# Minibinder design against a Caulobacter HTH iclR-type domain-containing protein

The site posed a problem of mixed chemistry: its helices placed aliphatic and aromatic side chains beside charged ones, so a binder had to cover nonpolar surface without stranding charges away from water. The target was an HTH iclR-type domain-containing protein from an unclassified Caulobacter, and the binder was a three-helix design of 70 residues. All structures and binding effects here came from computation, not measurement.

Target sequence: MKRRKTPFIARHHLNLGADYALRLIRVFTDLFDGDVGLALVFIAAAQAGTEHLRQSADYLESFAGEFFPDDLRRPISVSALARSLGLPVETTRRHVVKLAAGGYVRRTTNGGVIITSDILVRDDIQKVAGLNASNMERLIDGLMRAPKGR

Starting binder: SLEDMSEAELIRRIREAMEELEDDAGDDDDEELDFARAVYHIAAAFIYVFGGGSKRVFIKLLEYLKELRR

A model of the two together, with the target as the first chain:
């Protein structure tokens, strides 16, 4: 009798990933007073602006311990941001307006959304970044304790 | 000591360890390596995008990759 494997990573790895994902969402949602939509738009905008840099080993080594330079960051349009999140464009625009009003994103002259290093150094964002680093440590600790860990 | 390494050196060592695991693994252990690779990219994304206490994350990841080696 053939036993079927799941089409994904082992169940333990999925549980660790889900735990980390939920903790990630929580710490950023708390930054925005419980508004998960603001948190998701903020994370997506920050990630989109640096995706091309993070895929390059040379950039990761060159800027280790630093923020990526702002002039290398790419603005993302509201429509592209909405598409990446699976949200309606109107909903995403309202979130961007609120984030901009709070000083968490900038709008470019062409209507793009970008998050620059002067925003990222804010104490409230750096506190959340530190909490998320602890969440990543928890994730890795879970990997080390998996079937090999004793 | 890993605590004495620069962050750039830790990143280089992590990539070298992943490349060695890729060369040695063939098809059978791709799941653990794929997950470790995903964790590396998540760490790089958040540490370089948002900042915050990065060396401990990279030290732990390098330790895990060394445990995966035979």
């Amino acid at each position: 009798m053939k036993r079927r494997k799941t089409p994904f990573i082992a169940r333990h790895h999925l549980n660790l990933g889900a735990d980390y994902a939920l903790r990630l969402i929580r710490v950023f949602t708390d930054l925005f007073d419980g508004d998960v939509g603001l948190a998701l738009v903020f994370i997506a905008a920050a990630q989109a602006g640096t995706e091309h840099l993070r895929q390059s080993a040379d950039y990761l080594e060159s800027f280790a311990g630093e923020f990526f330079p702002d002039d290398l960051r790419r603005p993302i349009s509201v429509s592209a941001l909405a598409r990446s999140l699976g949200l309606p464009v109107e909903t995403t625009r309202r979130h961007v307006v609120k984030l901009a009003a709070g000083g968490y994103v900038r709008r470019t002259t062409n209507g793009g959304v970008i998050i620059t290093s002067d925003i990222l150094v804010r104490d409230d964002i750096q506190k959340v970044a530190g909490l998320n680093a602890s969440n990543m440590e928890r994730l890795i600790d879970g990997l080390m304790r998996a079937p090999k860990g004793r | 000591s890993l605590e004495d390494m620069s962050e750039a050196e830790l990143i280089r060592r992590i990539r070298e360890a992943m490349e060695e695991l890729e060369d040695d693994a063939g098809d059978d252990d791709d799941e653990e390596l794929d997950f470790a690779r995903a964790v590396y990219h998540i760490a790089a994304a958040f540490i370089y995008v948002f900042g915050g206490g990065s060396k401990r994350v990279f030290i732990k990841l390098l330790e895990y990759l060394k445990e995966l080696r035979r």

Each step was compared with the parent sequence, meaning the best design up to that point. Mutations always refer to the binder, and the target's residues are identified as such.

## Step 1: Tyr40Gln, Phe46Tyr, Phe50Tyr, Arg56Glu

Together, Tyr40Gln, Phe46Tyr, Phe50Tyr and Arg56Glu weakened predicted binding. On helix 2, Tyr46 lost the phenylalanine's packing against target Leu24, Phe28 and Ile43, perhaps because a hydroxyl suited that nonpolar patch poorly, whereas Tyr50 kept its contacts. On helix 3, Glu56 gave up a salt bridge to target Glu137. The starting design remained the parent sequence.

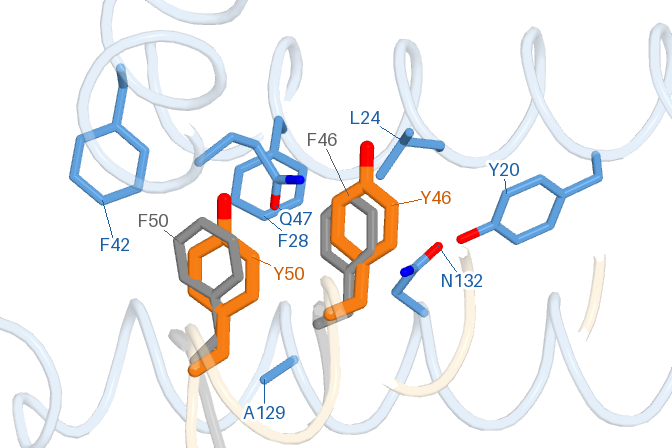
Phe50Tyr and Phe46Tyr near target Leu24, Phe28 and Phe42, with old side chains in gray, new ones in orange and target residues in blue. These views use one predicted model apiece and draw its polar contacts as dashes; a bond that most other predictions lack is treated as absent in the text.

## Step 2: Ser54Leu, Arg56Gly

Ser54Leu with Arg56Gly was expected to strengthen the complex. In the loop before helix 3, serine had made no lasting contact, but leucine reached target Ala133 and Met136. This nonpolar packing may have outweighed the salt bridge to target Glu137 that left with the arginine, though neither mutation was tried alone. Both entered the parent sequence.

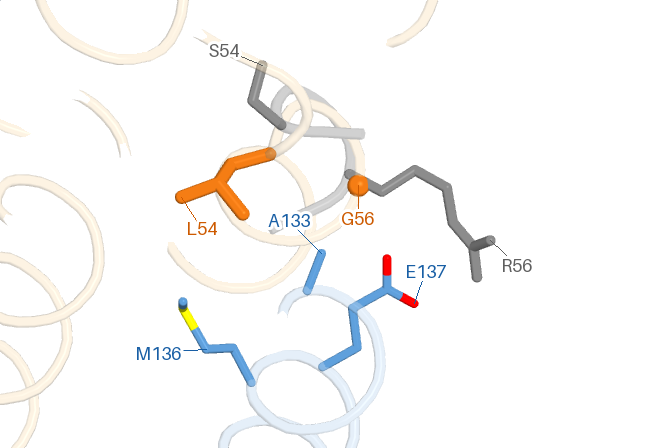
Ser54Leu and Arg56Gly with target Ala133, Met136 and Glu137.

## Step 3: Tyr40Lys, Leu61Val

In this binder, Tyr40Lys and Leu61Val sharply reduced predicted binding, and the complex could not be modelled reliably. Tyr40 and Leu61 had only grazed target Leu60 and Ile140, respectively, so their contacts did not explain the result. They may have supported the binder's own fold. The pair was dropped.

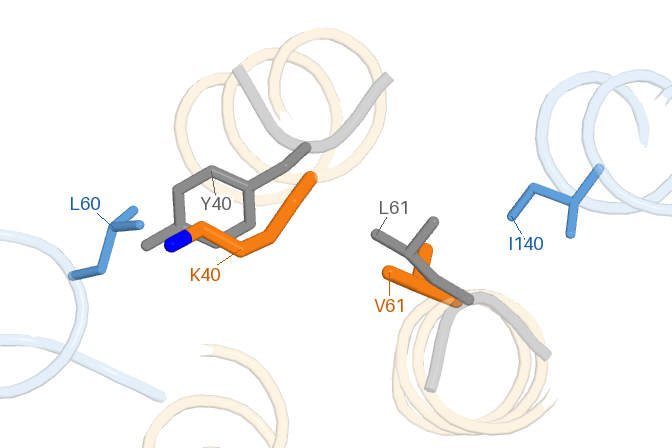
Leu61Val and Tyr40Lys with target Leu60 and Ile140.

## Step 4: Tyr48Gln, Gly56Tyr

Bearing Tyr48Gln and Gly56Tyr, the binder was predicted to bind less strongly. Tyr48 on helix 2 had nestled among target Thr50, Leu53, Arg54, Leu60 and Phe68, hydrogen bonding to the backbone of target Leu53 and Ser56. Glutamine kept these neighbors but lost the Ser56 bond, and probably filled the space less well. Tyr56 hardly met the target. Neither was kept.

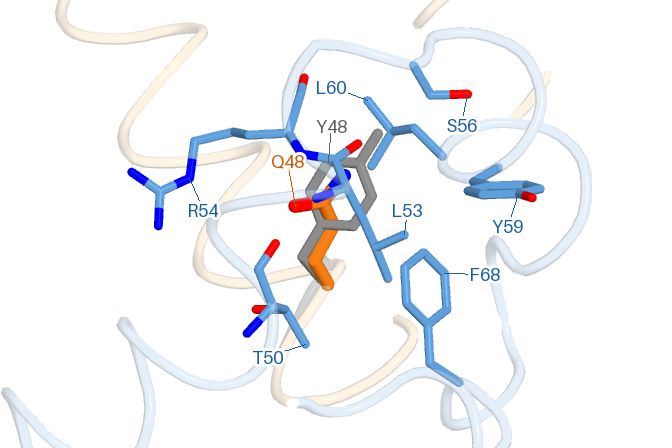
Tyr48Gln among target Thr50, Leu53, Arg54, Ser56, Leu60 and Phe68.

## Step 5: Ile11Tyr, Arg15Lys

In the Ile11Tyr, Arg15Lys variant, modelled recognition of the target was poorer than in the parent sequence. On helix 1, Tyr11 stayed against target Leu60 and also reached target Glu61. Lys15 kept the positive charge, yet lost arginine's salt bridge to that glutamate and most of its contact with target Ala57. Both were discarded.

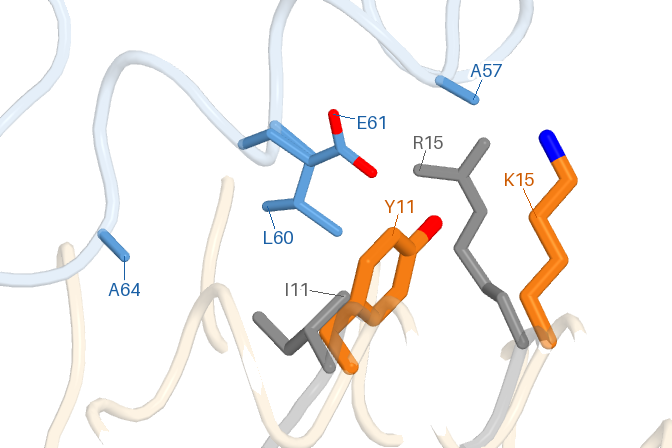
Ile11Tyr and Arg15Lys beside target Ala57, Leu60 and Glu61.

## Step 6: Glu7Arg, Asp27Ser, Glu32Lys, Leu61Ile

Glu7Arg, Asp27Ser, Glu32Lys and Leu61Ile greatly weakened predicted binding. Arg7, Lys32 and Ile61 gained packing on target Ala64, His13 and Ile140, respectively, while Ser27 stayed clear. Binder Arg12 lost a salt bridge to target Glu61, but the contacts hardly accounted for so large a decline. The parent sequence stood.

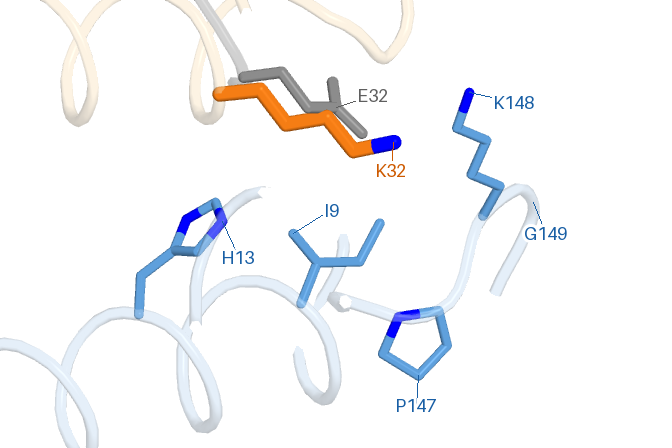
Glu32Lys near target Ile9, His13 and Lys148.

## Step 7: Arg15Ser, Glu32Met, Phe35Tyr, Phe50His

Arg15Ser, Glu32Met, Phe35Tyr and Phe50His were expected to weaken the complex severely. His50 left target Leu120 and Ile125 and hydrogen bonded to the backbone of target Ala129, while Tyr35 lost target Leu139 and Leu143. Both more polar rings thus gave up nonpolar partners, a plausible cost. Ser15 lost its hold on the target, and Met32 reached target His13 and Lys148. None was retained.

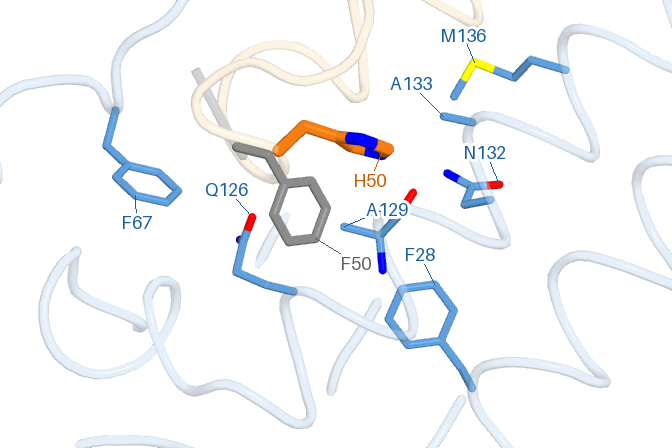
Phe50His near target Ala129, Asn132 and Ala133.

## Step 8: Asp29Asn, Tyr40His, Phe50Val, Leu54Tyr

Here Asp29Asn, Tyr40His, Phe50Val and Leu54Tyr greatly reduced computed binding. Valine, apparently too short to replace the ring, kept target Ala129 but lost target Leu120 and Ile125. Tyr54 added hydrogen bonds to target Asn132 and the Ala129 backbone without rescuing the variant. Asn29 and His40 made little or no contact. The set was dropped.

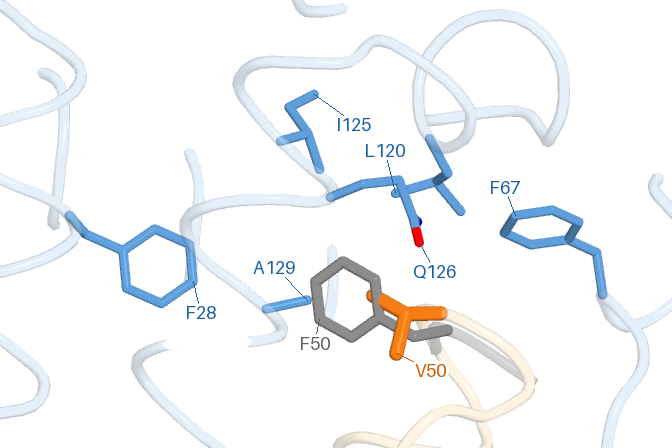
Phe50Val with target Leu120, Ile125 and Ala129.

## Step 9: Ile42Met, Tyr64Arg

With Ile42Met and Tyr64Arg, the binder was predicted to bind less strongly. Met42 still lay against target Tyr20, and Arg64 against target Leu143 and Met144, so the contacts offered no clear cause. A charge may have suited the latter nonpolar pair less well than a ring. The parent sequence was kept.

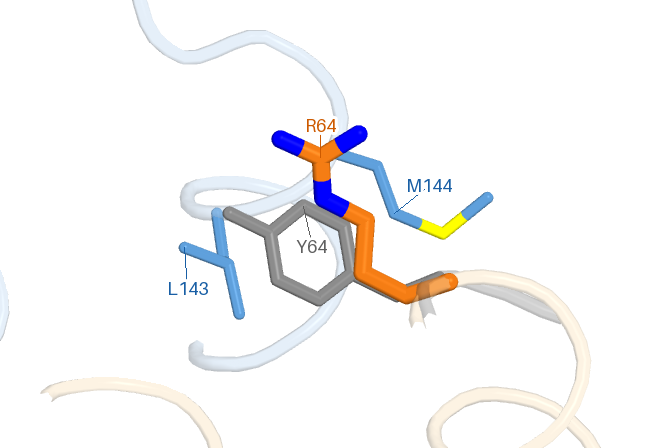
Tyr64Arg against target Leu143 and Met144.

## Step 10: Lys60Glu, Glu67Ser

For the Lys60Glu, Glu67Ser variant, predicted recognition fell below that of the parent sequence. Lys60 on helix 3 had lain along target Glu137 and Ile140 and formed a salt bridge with target Asp141. Glutamate put a negative charge beside that aspartate, probably turning attraction into repulsion. Ser67 lost only marginal contacts. Neither was carried forward.

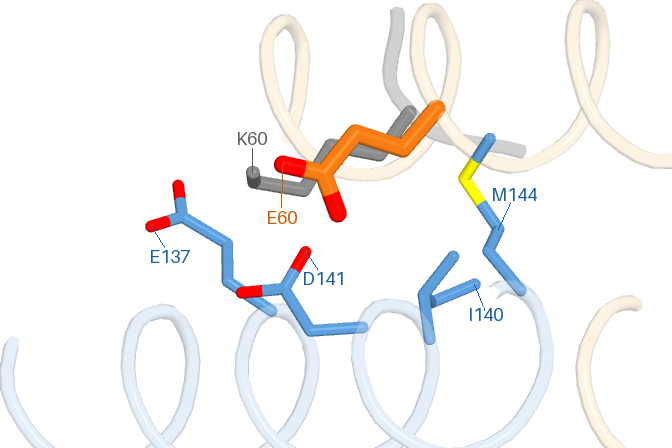
Lys60Glu near target Glu137, Ile140 and Asp141.

## Step 11: Phe35Asn, Tyr48Ile

Phe35Asn and Tyr48Ile weakened modelled binding. Asn35 gained a hydrogen bond to target His13 but no longer covered target Leu139. Ile48 kept the tyrosine's packing partners but, lacking a polar group, lost both hydrogen bonds to the target backbone. Either loss could have contributed, and both mutations were dropped.

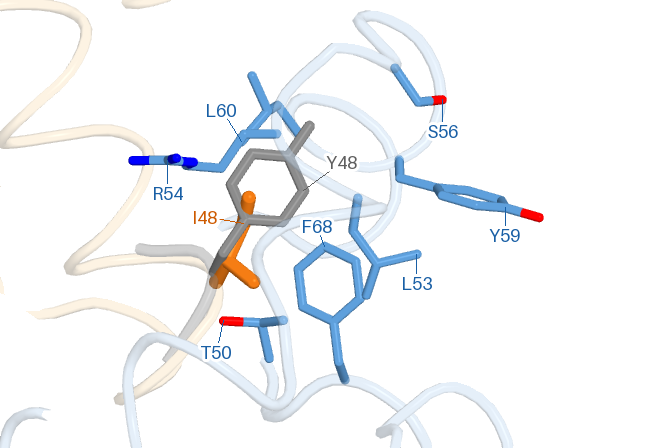
Tyr48Ile among target Thr50, Leu53, Ser56, Leu60 and Phe68.

## Step 12: Asp29Val, Glu32Arg, Phe46Met, Leu61Glu

Asp29Val, Glu32Arg, Phe46Met and Leu61Glu were expected to leave the complex much weaker. Met46 kept target Asn132 but lost target Ala129 and Met136, and Arg32 lay against target Lys148, pairing positive charges. Val29 and Glu61 made little or no contact, though a charge replacing leucine could have unsettled the binder's fold. The parent sequence was unchanged.

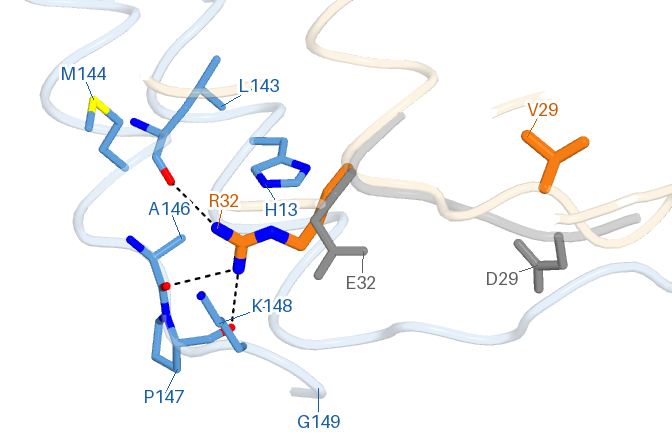
Glu32Arg and Asp29Val with target His13, Leu143 and Lys148.

## Step 13: Arg15Glu, Tyr64Phe

In this binder, Arg15Glu and Tyr64Phe reduced predicted binding. Glu15 lost the salt bridge to target Glu61 and only brushed target Ala57, whereas Phe64 preserved the packing on target Leu143 and Met144. The charge reversal seemed the likelier cause, but it was not isolated. The pair was set aside.

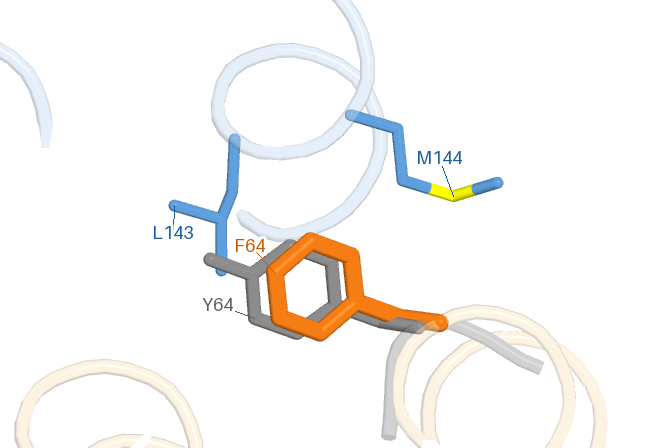
Tyr64Phe beside target Leu143 and Met144.

## Step 14: Asp27Trp, Val49Phe, Val57His, Glu67Phe

Carrying Asp27Trp, Val49Phe, Val57His and Glu67Phe, the binder was predicted to bind far less strongly. Phe49 met the same partners as valine, target Ala46 and Leu120, while His57 added contacts along the target helix bearing Glu137 and Ile140. Trp27 and Phe67 found little to touch. Binder Ile11 and Ile47 both lost target Leu60, suggesting that the added bulk had shifted the fit. All were discarded.

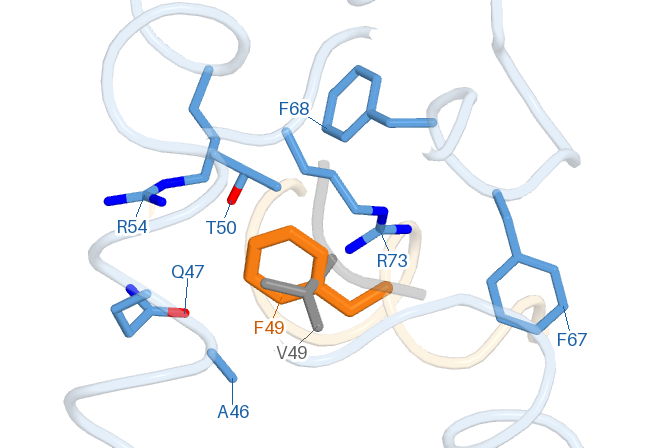
Val49Phe near target Ala46, Gln47 and Thr50.

## Step 15: Phe46Leu, Tyr48Trp

In the Phe46Leu, Tyr48Trp variant, computed recognition was far poorer than in the parent sequence. Leu46 kept target Met136 but lost target Ala129 and Asn132. Trp48 reached target Tyr59 yet lost both backbone hydrogen bonds, which suggested that ring size could not replace tyrosine's hydroxyl. Neither was kept.

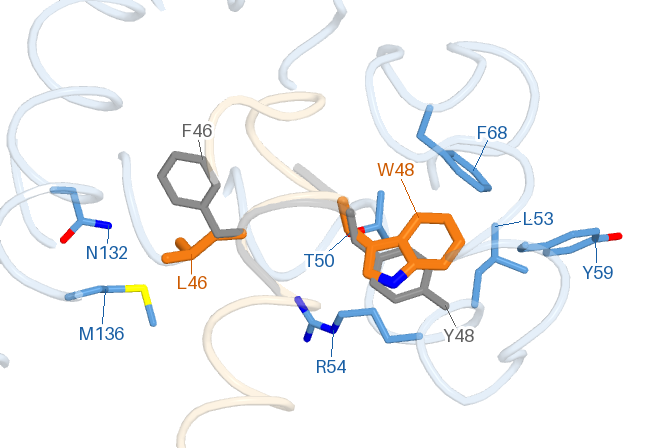
Tyr48Trp and Phe46Leu with target Leu53, Tyr59, Asn132 and Met136.

## Step 16: Arg15Glu, Phe46Met, Val49Ile, Val57Pro

Arg15Glu, Phe46Met, Val49Ile and Val57Pro left predicted binding about unchanged. Glu15 sat near the like-charged target Glu61, but Met46 reached target Leu24, Ile49 traded target Leu120 for Gln47, and Pro57 added target Glu137. New packing may have offset the repulsion, and evidently neither Arg15 nor Phe46 was indispensable. The parent sequence stayed in place.

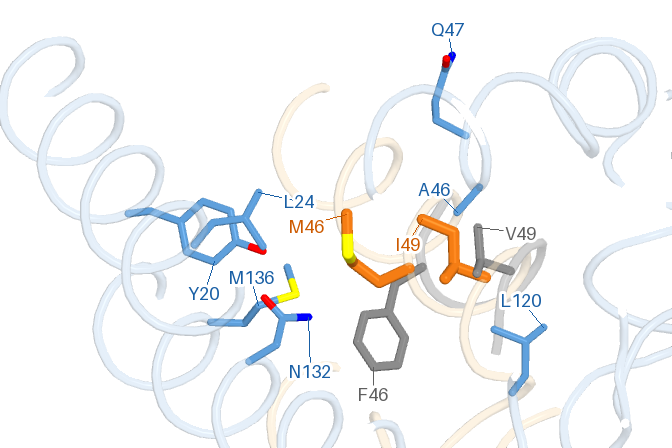
Val49Ile and Phe46Met with target Leu24, Ala46, Gln47 and Asn132.

## Step 17: Glu31Lys, Val39Ala, Lys60Thr, Leu61Tyr

Glu31Lys, Val39Ala, Lys60Thr and Leu61Tyr were expected to weaken the complex greatly, and no trustworthy binding arrangement emerged. Glu31 had hydrogen bonded to the backbone of target Ala10, Val39 had covered target Leu139 and Ile140, and Lys60 had paired with target Asp141. With all three and Leu61 replaced, no single cause could be assigned. The set was dropped.

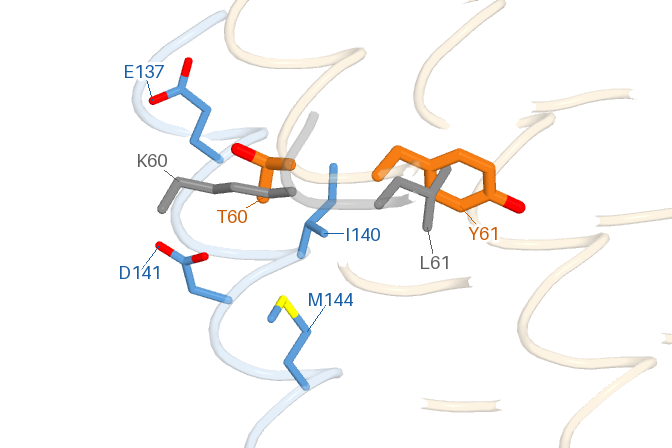
Lys60Thr and Leu61Tyr with target Glu137, Ile140 and Asp141.

## Step 18: Ala44Ser, Phe46Leu

Here Ala44Ser and Phe46Leu reduced modelled binding. Ser44 stayed against target Leu60, placing a hydroxyl by a nonpolar side chain. Leu46 again held only target Met136, and binder Leu54 again lost that methionine, suggesting that leucine filled the ring's space poorly. Neither was retained.

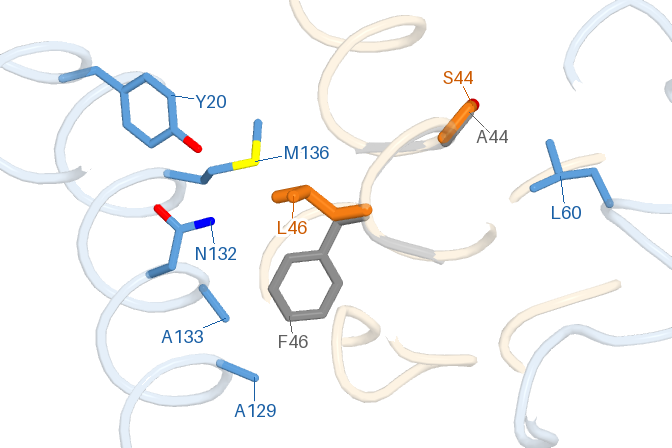
Phe46Leu and Ala44Ser with target Leu60, Ala129, Asn132 and Met136.

## Step 19: Glu32Asp, Ile47Leu, Val49Ile, Tyr64Phe

Bearing Glu32Asp, Ile47Leu, Val49Ile and Tyr64Phe, the binder was predicted to bind more strongly. Asp32 hydrogen bonded to target His13, where the longer glutamate had made no stable contact. Leu47 added target Ala64 to its packing on target Leu60, Ile49 again traded target Leu120 for Gln47, and Phe64 kept tyrosine's partners. Binder Phe46 also regained target Leu24 and Phe28. These conservative changes probably refined the fit, though none could be credited alone. All were carried forward.

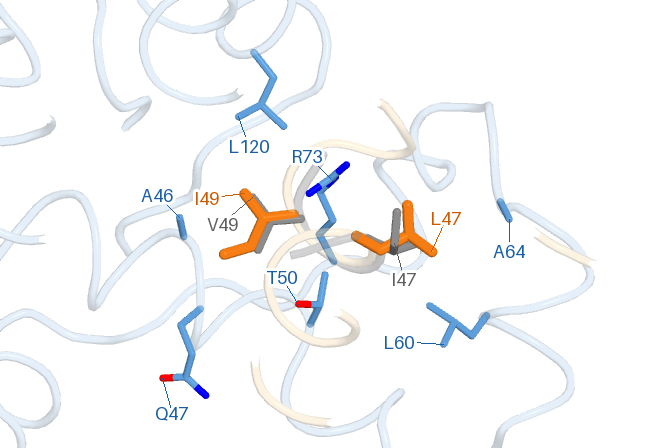
Val49Ile and Ile47Leu with target Ala46, Gln47, Leu60 and Ala64.

## The resulting design

The best design combined Ser54Leu and Arg56Gly with Glu32Asp, Ile47Leu, Val49Ile and Tyr64Phe. It was predicted to bind better than the starting binder, and its interface was modelled with confidence.

Final binder: SLEDMSEAELIRRIREAMEELEDDAGDDDDEDLDFARAVYHIAAAFLYIFGGGLKGVFIKLLEFLKELRR

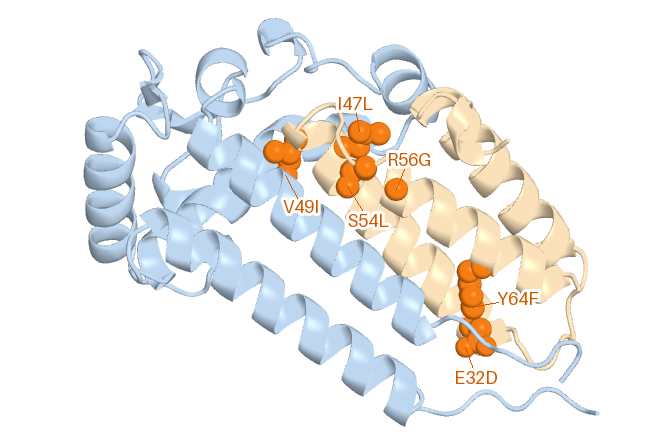
The final complex, with the target in pale blue, the binder in pale orange and side chains that differ from the start as orange spheres.

## What the predictions favored at this site

The predictions favored a largely nonpolar face on binder helix 2. Phe35 and Val39 covered the patch around target Leu139, Phe46 lay against target Leu24, Phe28 and Met136, and Phe50 met target Leu120 and Ile125. Tyr48 supplied both packing and backbone hydrogen bonds, a combination that glutamine, isoleucine and tryptophan did not match. Aliphatic residues at binder positions 42, 47, 49, 54 and 57, and a ring at 64, completed the surface.

Around it, the favored polar pairs were binder Lys60 with target Asp141, binder Asp32 with target His13 and, less strictly, binder Arg15 with target Glu61.

The predictions argued against smaller or more polar residues at binder positions 35 and 50, leucine or tyrosine at 46, an acid at 60 and a base at 32. Every variant that replaced binder Tyr40 or Leu61 also fared worse, although both scarcely touched the target. Because mutations always came in groups, these preferences remained inferences.